Target, a type II toxin-antitoxin system RelE/ParE family toxin from the Parcubacteria group (possibly one domain of it): MNIIRTDDFESSFLKLPLEIQRLYSTQAKRFRENWRDPRLHIKKVRGLAHVFSFRITRRYRVLFYFQNAETAIFFDVDHRKDVYE

Starting antibody Fv: VH: EVQLVESGGALVQPGRSLRLSCAASGFNFSTVAMHWVRQAPGKGLEWVSGISLNGSPLGYADSVKGRFTISRDNAKNSLYLQVNSLRAEDTALYYCVKDPFYYDRKRGELIVSEYWGQGTLVTVSS VL: DIVMTQFPLSLPVTPGEPASISCRSSQSVLASNGINYLDWYLQKPGQSPQLLIYLASNRLSGVPDRFSGSGSGTDFTLKISRVEAEDVGVYYCMQHYSGHTFGQGTRLEIK

A model of the two together, with the target as the first chain:
């Protein structure tokens, strides 16, 4: 799985604690090798069509969508933002 | 308003080269993939090439591999197609196309909106 | 590369009647993420193509609800429940599972 990160992702990523940035690298390697790795805890994001997430930790997740079958676009990283329903 | 304006099409002899350009406005160009699609007169659509938001090519149609090169300049909001060693079968209207998918962070949603330019005509004739 | 085959290539219809266009891919466009990477386009006479249906079954905002897409894997269908004069043009399916490939087009005409 090819990974492409948006400018918004990069901005959010640099604000993360350094420990979380390091743990991201482990999870990103897993995603690249097999995006269905159960340690990623892949989920569809409710209320956002075609958007998925994977965990860095229980408190931090990467938001992404698939551009095609071989490429994913990482566009945000946060700790469970409240989306007003 | 989204605008895509192609240029660089011309009447040229076989074996010549052209550089096609597309000027984009009305959206955040650096957040979306872009494509070139061509249509020969009276014929169907053919995808030529695409490029991801970071400038990595998404691929090329077999008919143009090794001859055409896609590129983008996000600082200039511009998409390019270098077309080399042109052949008669490359005669077509070349469309600049914005990929429909991008994430709007302010809205918290994946936006699906698609735009095509009017095209630039390349004619390859002796 | 993935070949997209449309059927029929020419489709004369009477206004008010339904229409159905089939698209078959040479290999599955259903990814492991559960997404079918298949879109439908309409090119009206003298116009640039426009997206109608994305990812097999999702209608783009502003597209009339008489248009619907269905199918999975290798077999896809675009249906128009009641054809109107403004629906005339050439319909293309396009896969973007691996590379990008258009079908040959289906010309919809009023009888």
């Amino acid at each position: 799985m090819n990974i492409i990160r948006t400018d918004d992702f990069e901005s959010s990523f640099l604000k993360l604690p350094l420990e979380i940035q390091r743990l991201y690298s482990t999870q990103a390697k897993r995603f690249r090798e097999n995006w269905r790795d159960p340690r990623l805890h892949i989920k569809k994001v409710r209320g956002l069509a075609h958007v998925f997430s994977f965990r860095i930790t229980r408190r931090y997740r990467v938001l992404f969508y698939f551009q095609n079958a071989e490429t994913a676009i990482f566009f945000d990283v946060d700790h469970r933002k409240d989306v007003y329903e | 308003e989204v605008q895509l304006v192609e240029s660089g099409g011309a009447l040229v002899q076989p074996g010549r080269s052209l550089r096609l350009s597309c000027a984009a406005s009305g959206f955040n160009f650096s957040t979306v993939a872009m494509h070139w699609v061509r249509q020969a007169p009276g014929k169907g659509l053919e995808w030529v090439s695409g490029i991801s938001l970071n400038g990595s090519p998404l691929g090329y149609a077999d008919s143009v591999k090794g001859r055409f090169t896609i590129s983008r300049d996000n600082a200039k909001n511009s998409l390019y197609l270098q077309v080399n060693s042109l052949r008669a079968e490359d005669t077509a209207l070349y469309y600049c196309v914005k990929d429909p998918f991008y994430y709007d962070r302010k809205r918290g949603e994946l936006i699906v909106s698609e735009y095509w330019g009017q095209g630039t005509l390349v004619t390859v004739s002796s | 590369d993935i070949v997209m085959t449309q059927f029929p290539l020419s489709l004369p219809v009477t206004p008010g009647e339904p229409a159905s266009i089939s698209c078959r891919s040479s290999q599955s466009v259903l990814a492991s993420n559960g997404i079918n990477y298949l879109d439908w386009y309409l090119q009206k006479p003298g116009q640039s193509p426009q997206l109608l249906i994305y990812l097999a079954s999702n209608r783009l905002s502003g597209v009339p609800d008489r248009f619907s897409g269905s199918g999975s894997g290798t077999d896809f269908t675009l249906k128009i429940s009641r054809v109107e004069a403004e629906d005339v043009g050439v319909y293309y399916c396009m896969q973007h599972y691996s590379g990008h490939t258009f079908g040959q087009g289906t010309r919809l005409e009023i009888k």

The site spans target strand residues I4, F52, Y65 to N68, I73 and F75, along with nearby loop and helix residues such as T6, D8, W35, H50 and A69. Binder residues are marked heavy-chain or light-chain and numbered sequentially along each chain; all other residues belong to the target. Every structure and outcome here is computed, and none has been tested experimentally. Each mutant is built on the incumbent, the best design so far, and compared with it.

## Light-chain N58L

Problem: Light-chain N58, in CDR-L2, only grazes H50. What does N58L do?

Solution: Predicted binding is unchanged, and the incumbent stays. Leucine grazes H50 too, probably too lightly for its hydrophobicity to matter. Some heavy-chain contacts shift, including a salt bridge from R105 that moves from the target's D76 to D8, with no net benefit.

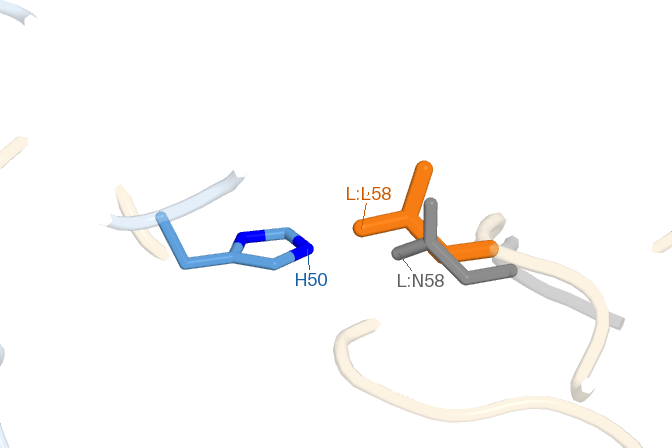
Light-chain N58L beside H50, with the old side chain gray, the new one orange and the target's residues blue. The close-ups each come from a single predicted structure, whose polar contacts are dashed; the text goes by what most predictions agree on, which may be fewer bonds.

## Light-chain H96T

Problem: Light-chain H96, in CDR-L3, brushes Q67 and N68. How does H96T compare?

Solution: The mutant scores above the incumbent and replaces it. Threonine only brushes N68, but heavy-chain D99 gains a hydrogen bond to Q67. Removing the ring may give that pair room to meet.

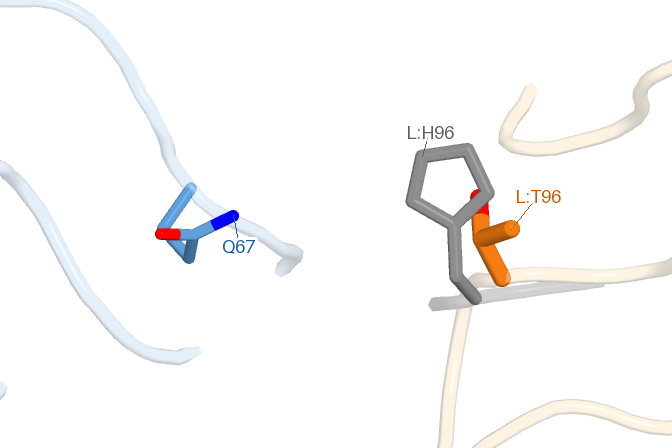
Light-chain H96T with the target's Q67.

## Heavy-chain L53E

Problem: Heavy-chain L53, in CDR-H2, rests against I4, T6 and I73. What follows from L53E?

Solution: The mutation is expected to hurt and is dropped. The mutant cannot be placed reliably on the target, so its contacts are unknown. A likely cause is the cost of burying a charge against a largely hydrophobic patch.

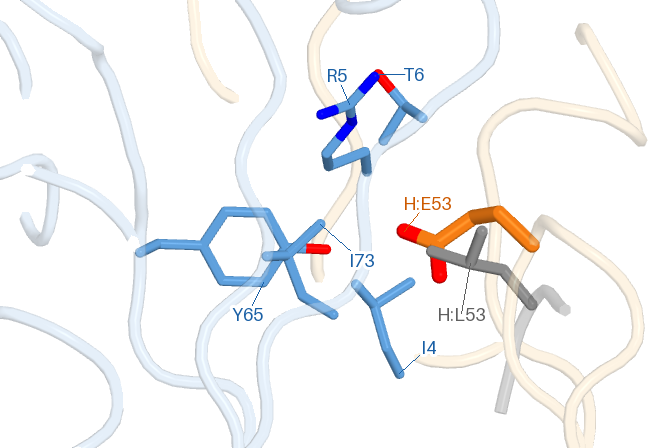
Heavy-chain L53E with I4, R5, T6, Y65 and I73.

## Heavy-chain Y103W

Problem: Heavy-chain Y103, in CDR-H3, lies against F75. What is the effect of Y103W?

Solution: Predicted binding is improved, and the mutation is kept. Tryptophan retains F75 and also reaches L48, suggesting that its larger ring covers more of this hydrophobic surface.

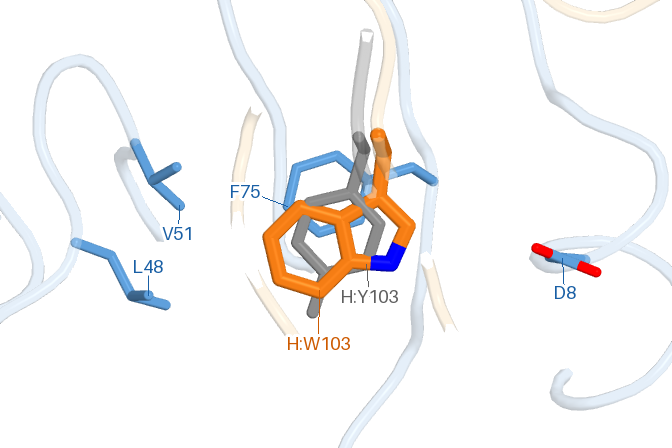
Heavy-chain Y103W with D8, L48, V51 and F75.

## Light-chain N33V

Problem: Light-chain N33, in CDR-L1, sits against W35 and F66. How does N33V fare?

Solution: It scores below the incumbent, so asparagine stays. Valine keeps those partners and adds F52, so the contacts alone do not explain the result. A branched, nonpolar side chain may suit this loop poorly.

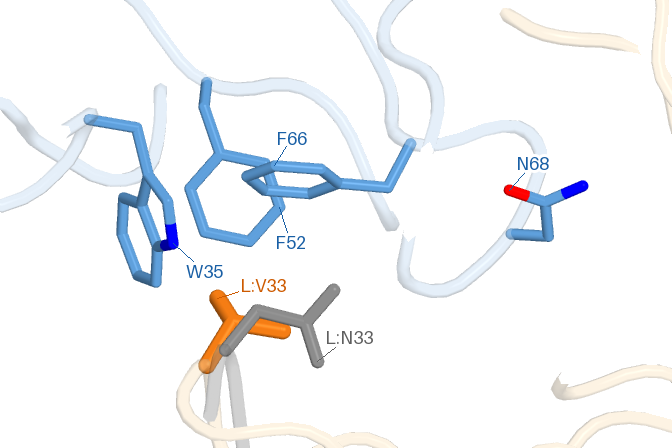
Light-chain N33V with W35, F52, F66 and N68.

## Light-chain Y37F

Problem: Light-chain Y37, in CDR-L1, contacts N68 and A69 and hydrogen-bonds to the N68 backbone. What happens when Y37F removes its hydroxyl?

Solution: The change is computed to be favorable and is carried forward. The hydrogen bond goes, but the ring keeps both neighbors. Light-chain I35 now meets F66, and light-chain Y97 forms a backbone-to-backbone hydrogen bond with A69. Without the hydroxyl, the loops may settle more snugly.

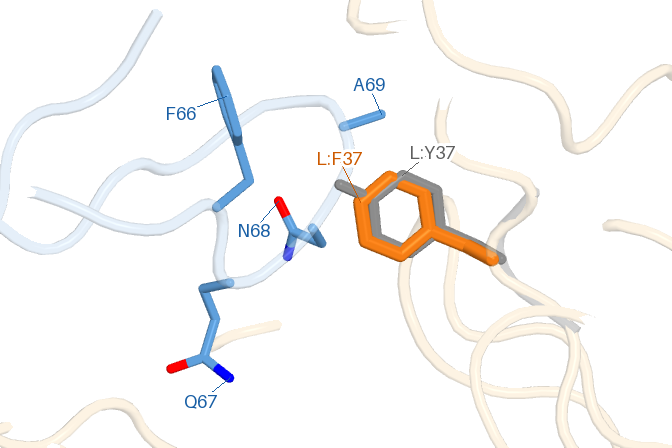
Light-chain Y37F with F66, Q67, N68 and A69.

## Heavy-chain W103Y

Problem: Heavy-chain W103 spans L48 and F75. What does W103Y, a return to the original residue, do in this background?

Solution: Predicted binding is reduced, and tryptophan remains. Tyrosine holds F75 but loses L48, supporting the idea that the larger ring's reach matters.

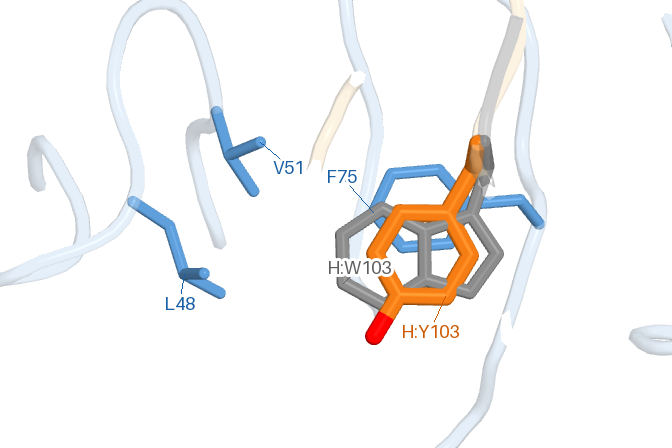
Heavy-chain W103Y with L48, V51 and F75.

## Heavy-chain N28T

Problem: Heavy-chain N28, in CDR-H1, has no consistent contact with the target. Does N28T matter?

Solution: The mutant scores level with the incumbent and is not adopted. Threonine finds no lasting partner either, which probably explains the tie.

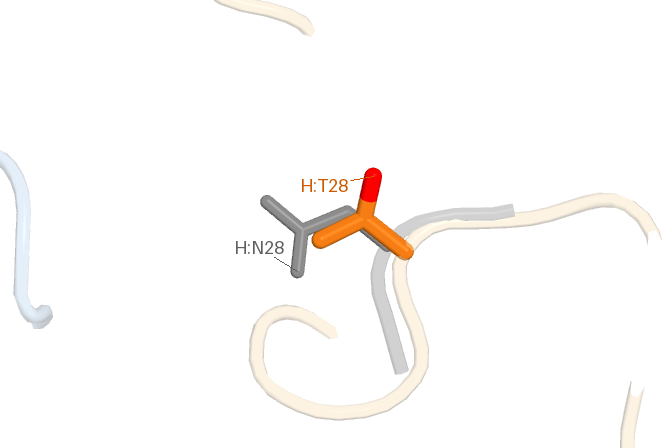
Heavy-chain N28T, with no target residue near enough to draw.

## Light-chain N33S

Problem: Light-chain N33 still lies against W35 and F66. What comes of N33S?

Solution: This mutation is expected to help, and it joins the incumbent. Serine keeps both aromatic partners, while light-chain F37 loses contact with A69. The contacts offer no clear explanation, but taken with the valine result, this suggests a preference for a small polar side chain.

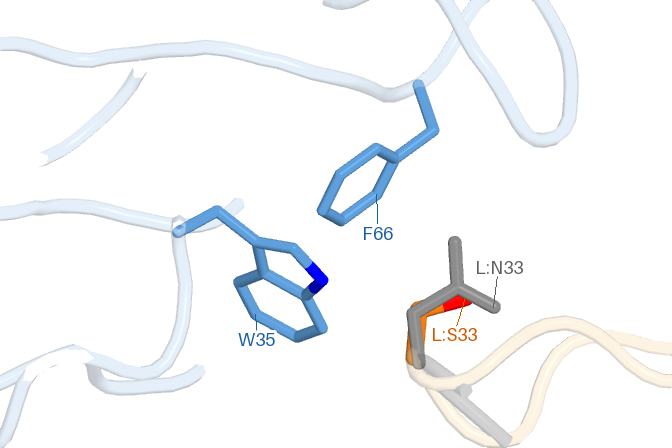
Light-chain N33S with W35 and F66.

## Light-chain S32F

Problem: Light-chain S32, in CDR-L1, hydrogen-bonds to W35. How does S32F compare?

Solution: It is computed to be unfavorable and is discarded. Phenylalanine leans on R36 but cannot make serine's hydrogen bond, and the bond from heavy-chain D99 to Q67 also disappears. The new packing apparently does not repay these losses.

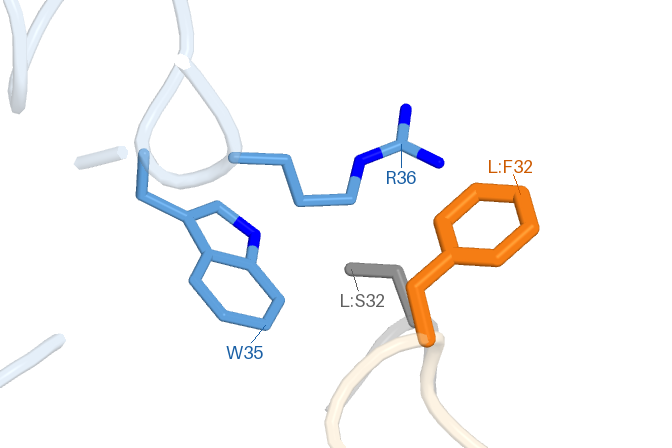
Light-chain S32F with W35 and R36.

## Heavy-chain A33D

Problem: Heavy-chain A33, in CDR-H1, makes only glancing contact with Q67. What does A33D bring?

Solution: The mutant scores below the incumbent, which stands. The aspartate and heavy-chain S52 both hydrogen-bond to Q67, and light-chain F37 moves against it. However, heavy-chain D99 loses its own bond to Q67, and light-chain I35 leaves F52. The new carboxylate may compete with D99 and be costly to bury.

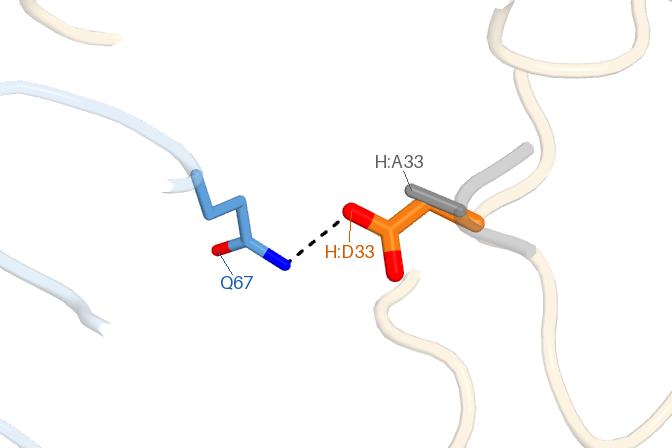
Heavy-chain A33D with Q67.

## Heavy-chain R107K

Problem: Heavy-chain R107, in CDR-H3, has no stable partner on the target. What does R107K change?

Solution: Predicted binding is about the same, so arginine stays. Lysine keeps the charge and likewise lacks a partner. The bond from heavy-chain D99 to Q67 is lost without a clear penalty, a caution against giving it too much credit.

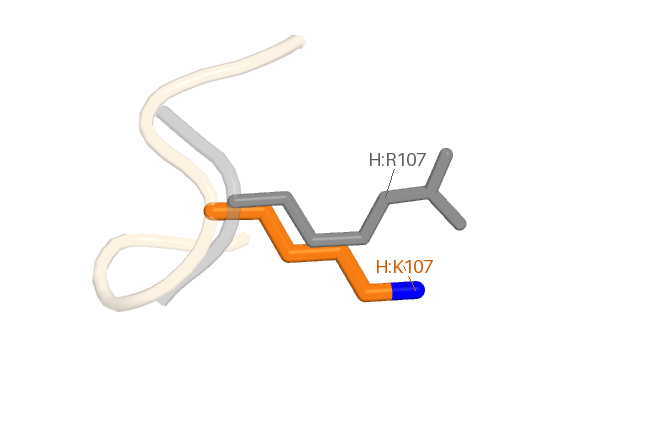
Heavy-chain R107K, with no target residue within drawing range.

## Heavy-chain R105K

Problem: In the incumbent, heavy-chain R105 of CDR-H3 only skims D8. How does R105K fare?

Solution: The swap is computed to be neutral and is not retained. Lysine skims D8 as well, and such a loose contact seems to accept either positive side chain.

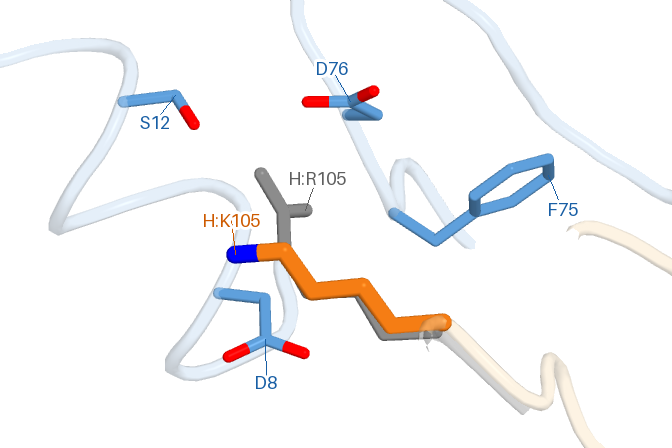
Heavy-chain R105K with D8, S12, F75 and D76.

## Heavy-chain T31S+S52L

Problem: Heavy-chain T31, in CDR-H1, brushes Y65, while heavy-chain S52, in CDR-H2, lightly touches I4, Q67 and I73. What does T31S+S52L do?

Solution: The double mutant scores above the incumbent and takes its place. Heavy-chain L52 packs against I4 and T71, heavy-chain S31 grazes T6 and D7, and heavy-chain S30 gains a hydrogen bond to D7. Fuller hydrophobic packing and the new bond could each contribute, but neither mutation is tested alone, so the credit cannot be divided.

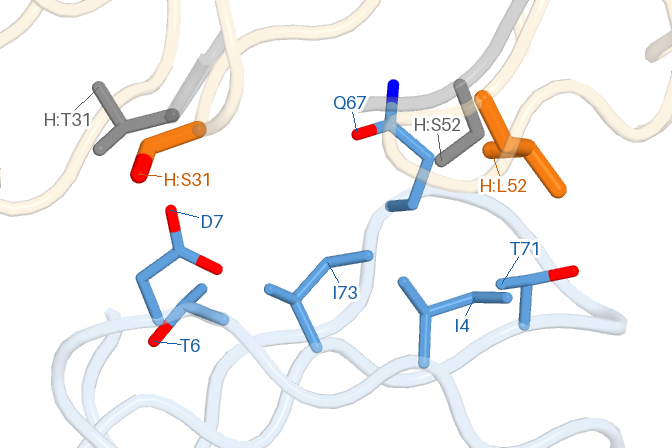
Heavy-chain T31S+S52L with I4, T6, D7, Q67, T71 and I73.

## Light-chain N58S

Problem: Light-chain N58 remains in faint contact with H50. What is the effect of N58S?

Solution: Predicted binding is unchanged, and the incumbent is retained. Serine is just as marginal at H50, although heavy-chain L52 picks up Q67. With leucine also neutral, position 58 appears too peripheral to matter much.

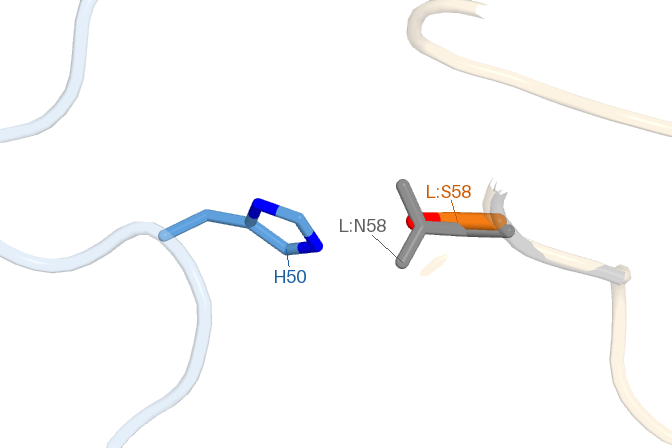
Light-chain N58S beside H50.

## What the target favors

The best design carries heavy-chain T31S+S52L+Y103W and light-chain N33S+Y37F+H96T. It scores far above the starting design, and its interface is predicted with confidence.

Final sequence: VH: EVQLVESGGALVQPGRSLRLSCAASGFNFSSVAMHWVRQAPGKGLEWVSGILLNGSPLGYADSVKGRFTISRDNAKNSLYLQVNSLRAEDTALYYCVKDPFYWDRKRGELIVSEYWGQGTLVTVSS VL: DIVMTQFPLSLPVTPGEPASISCRSSQSVLASSGINFLDWYLQKPGQSPQLLIYLASNRLSGVPDRFSGSGSGTDFTLKISRVEAEDVGVYYCMQTYSGHTFGQGTRLEIK

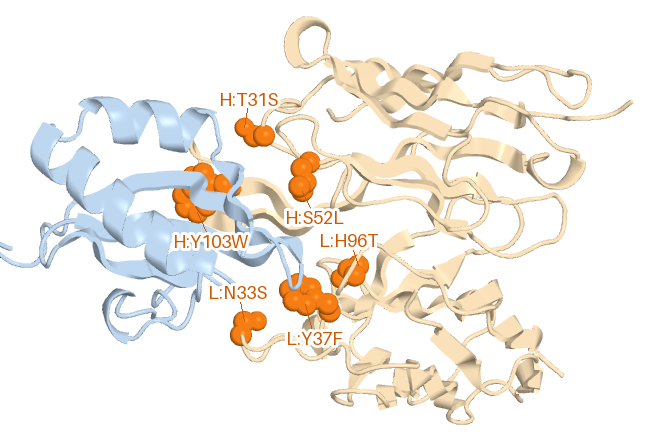
The final complex, with the target pale blue, the binder pale orange and the side chains that differ from the start as orange spheres.

On the heavy chain, the predictions favor hydrophobic side chains over the target's nonpolar patches: L53 on I4, T6 and I73, and the large ring of W103 across L48 and F75. L52, favored together with S31, extends this cover to T71. Heavy-chain F101 and L110 meet Y65, while S30 and D99 hydrogen-bond to D7 and Q67, though none of these is mutated directly.

On the light chain, they favor small polar residues beside the target's W35, with S32 supplying a hydrogen bond and S33 also touching F66. They prefer phenylalanine to tyrosine at position 37, against F66 to N68, and threonine to histidine at 96. Light-chain I35, Y54, L55 and Y97 add contacts with F52, H50 and A69.

The predictions argue against acidic residues at heavy-chain 33 and 53, a bulky ring at light-chain 32 and valine at light-chain 33, even where these add contacts. The substitutions tried at light-chain 58 and heavy-chain 28, 105 and 107, where contact is faint or absent, make little computed difference.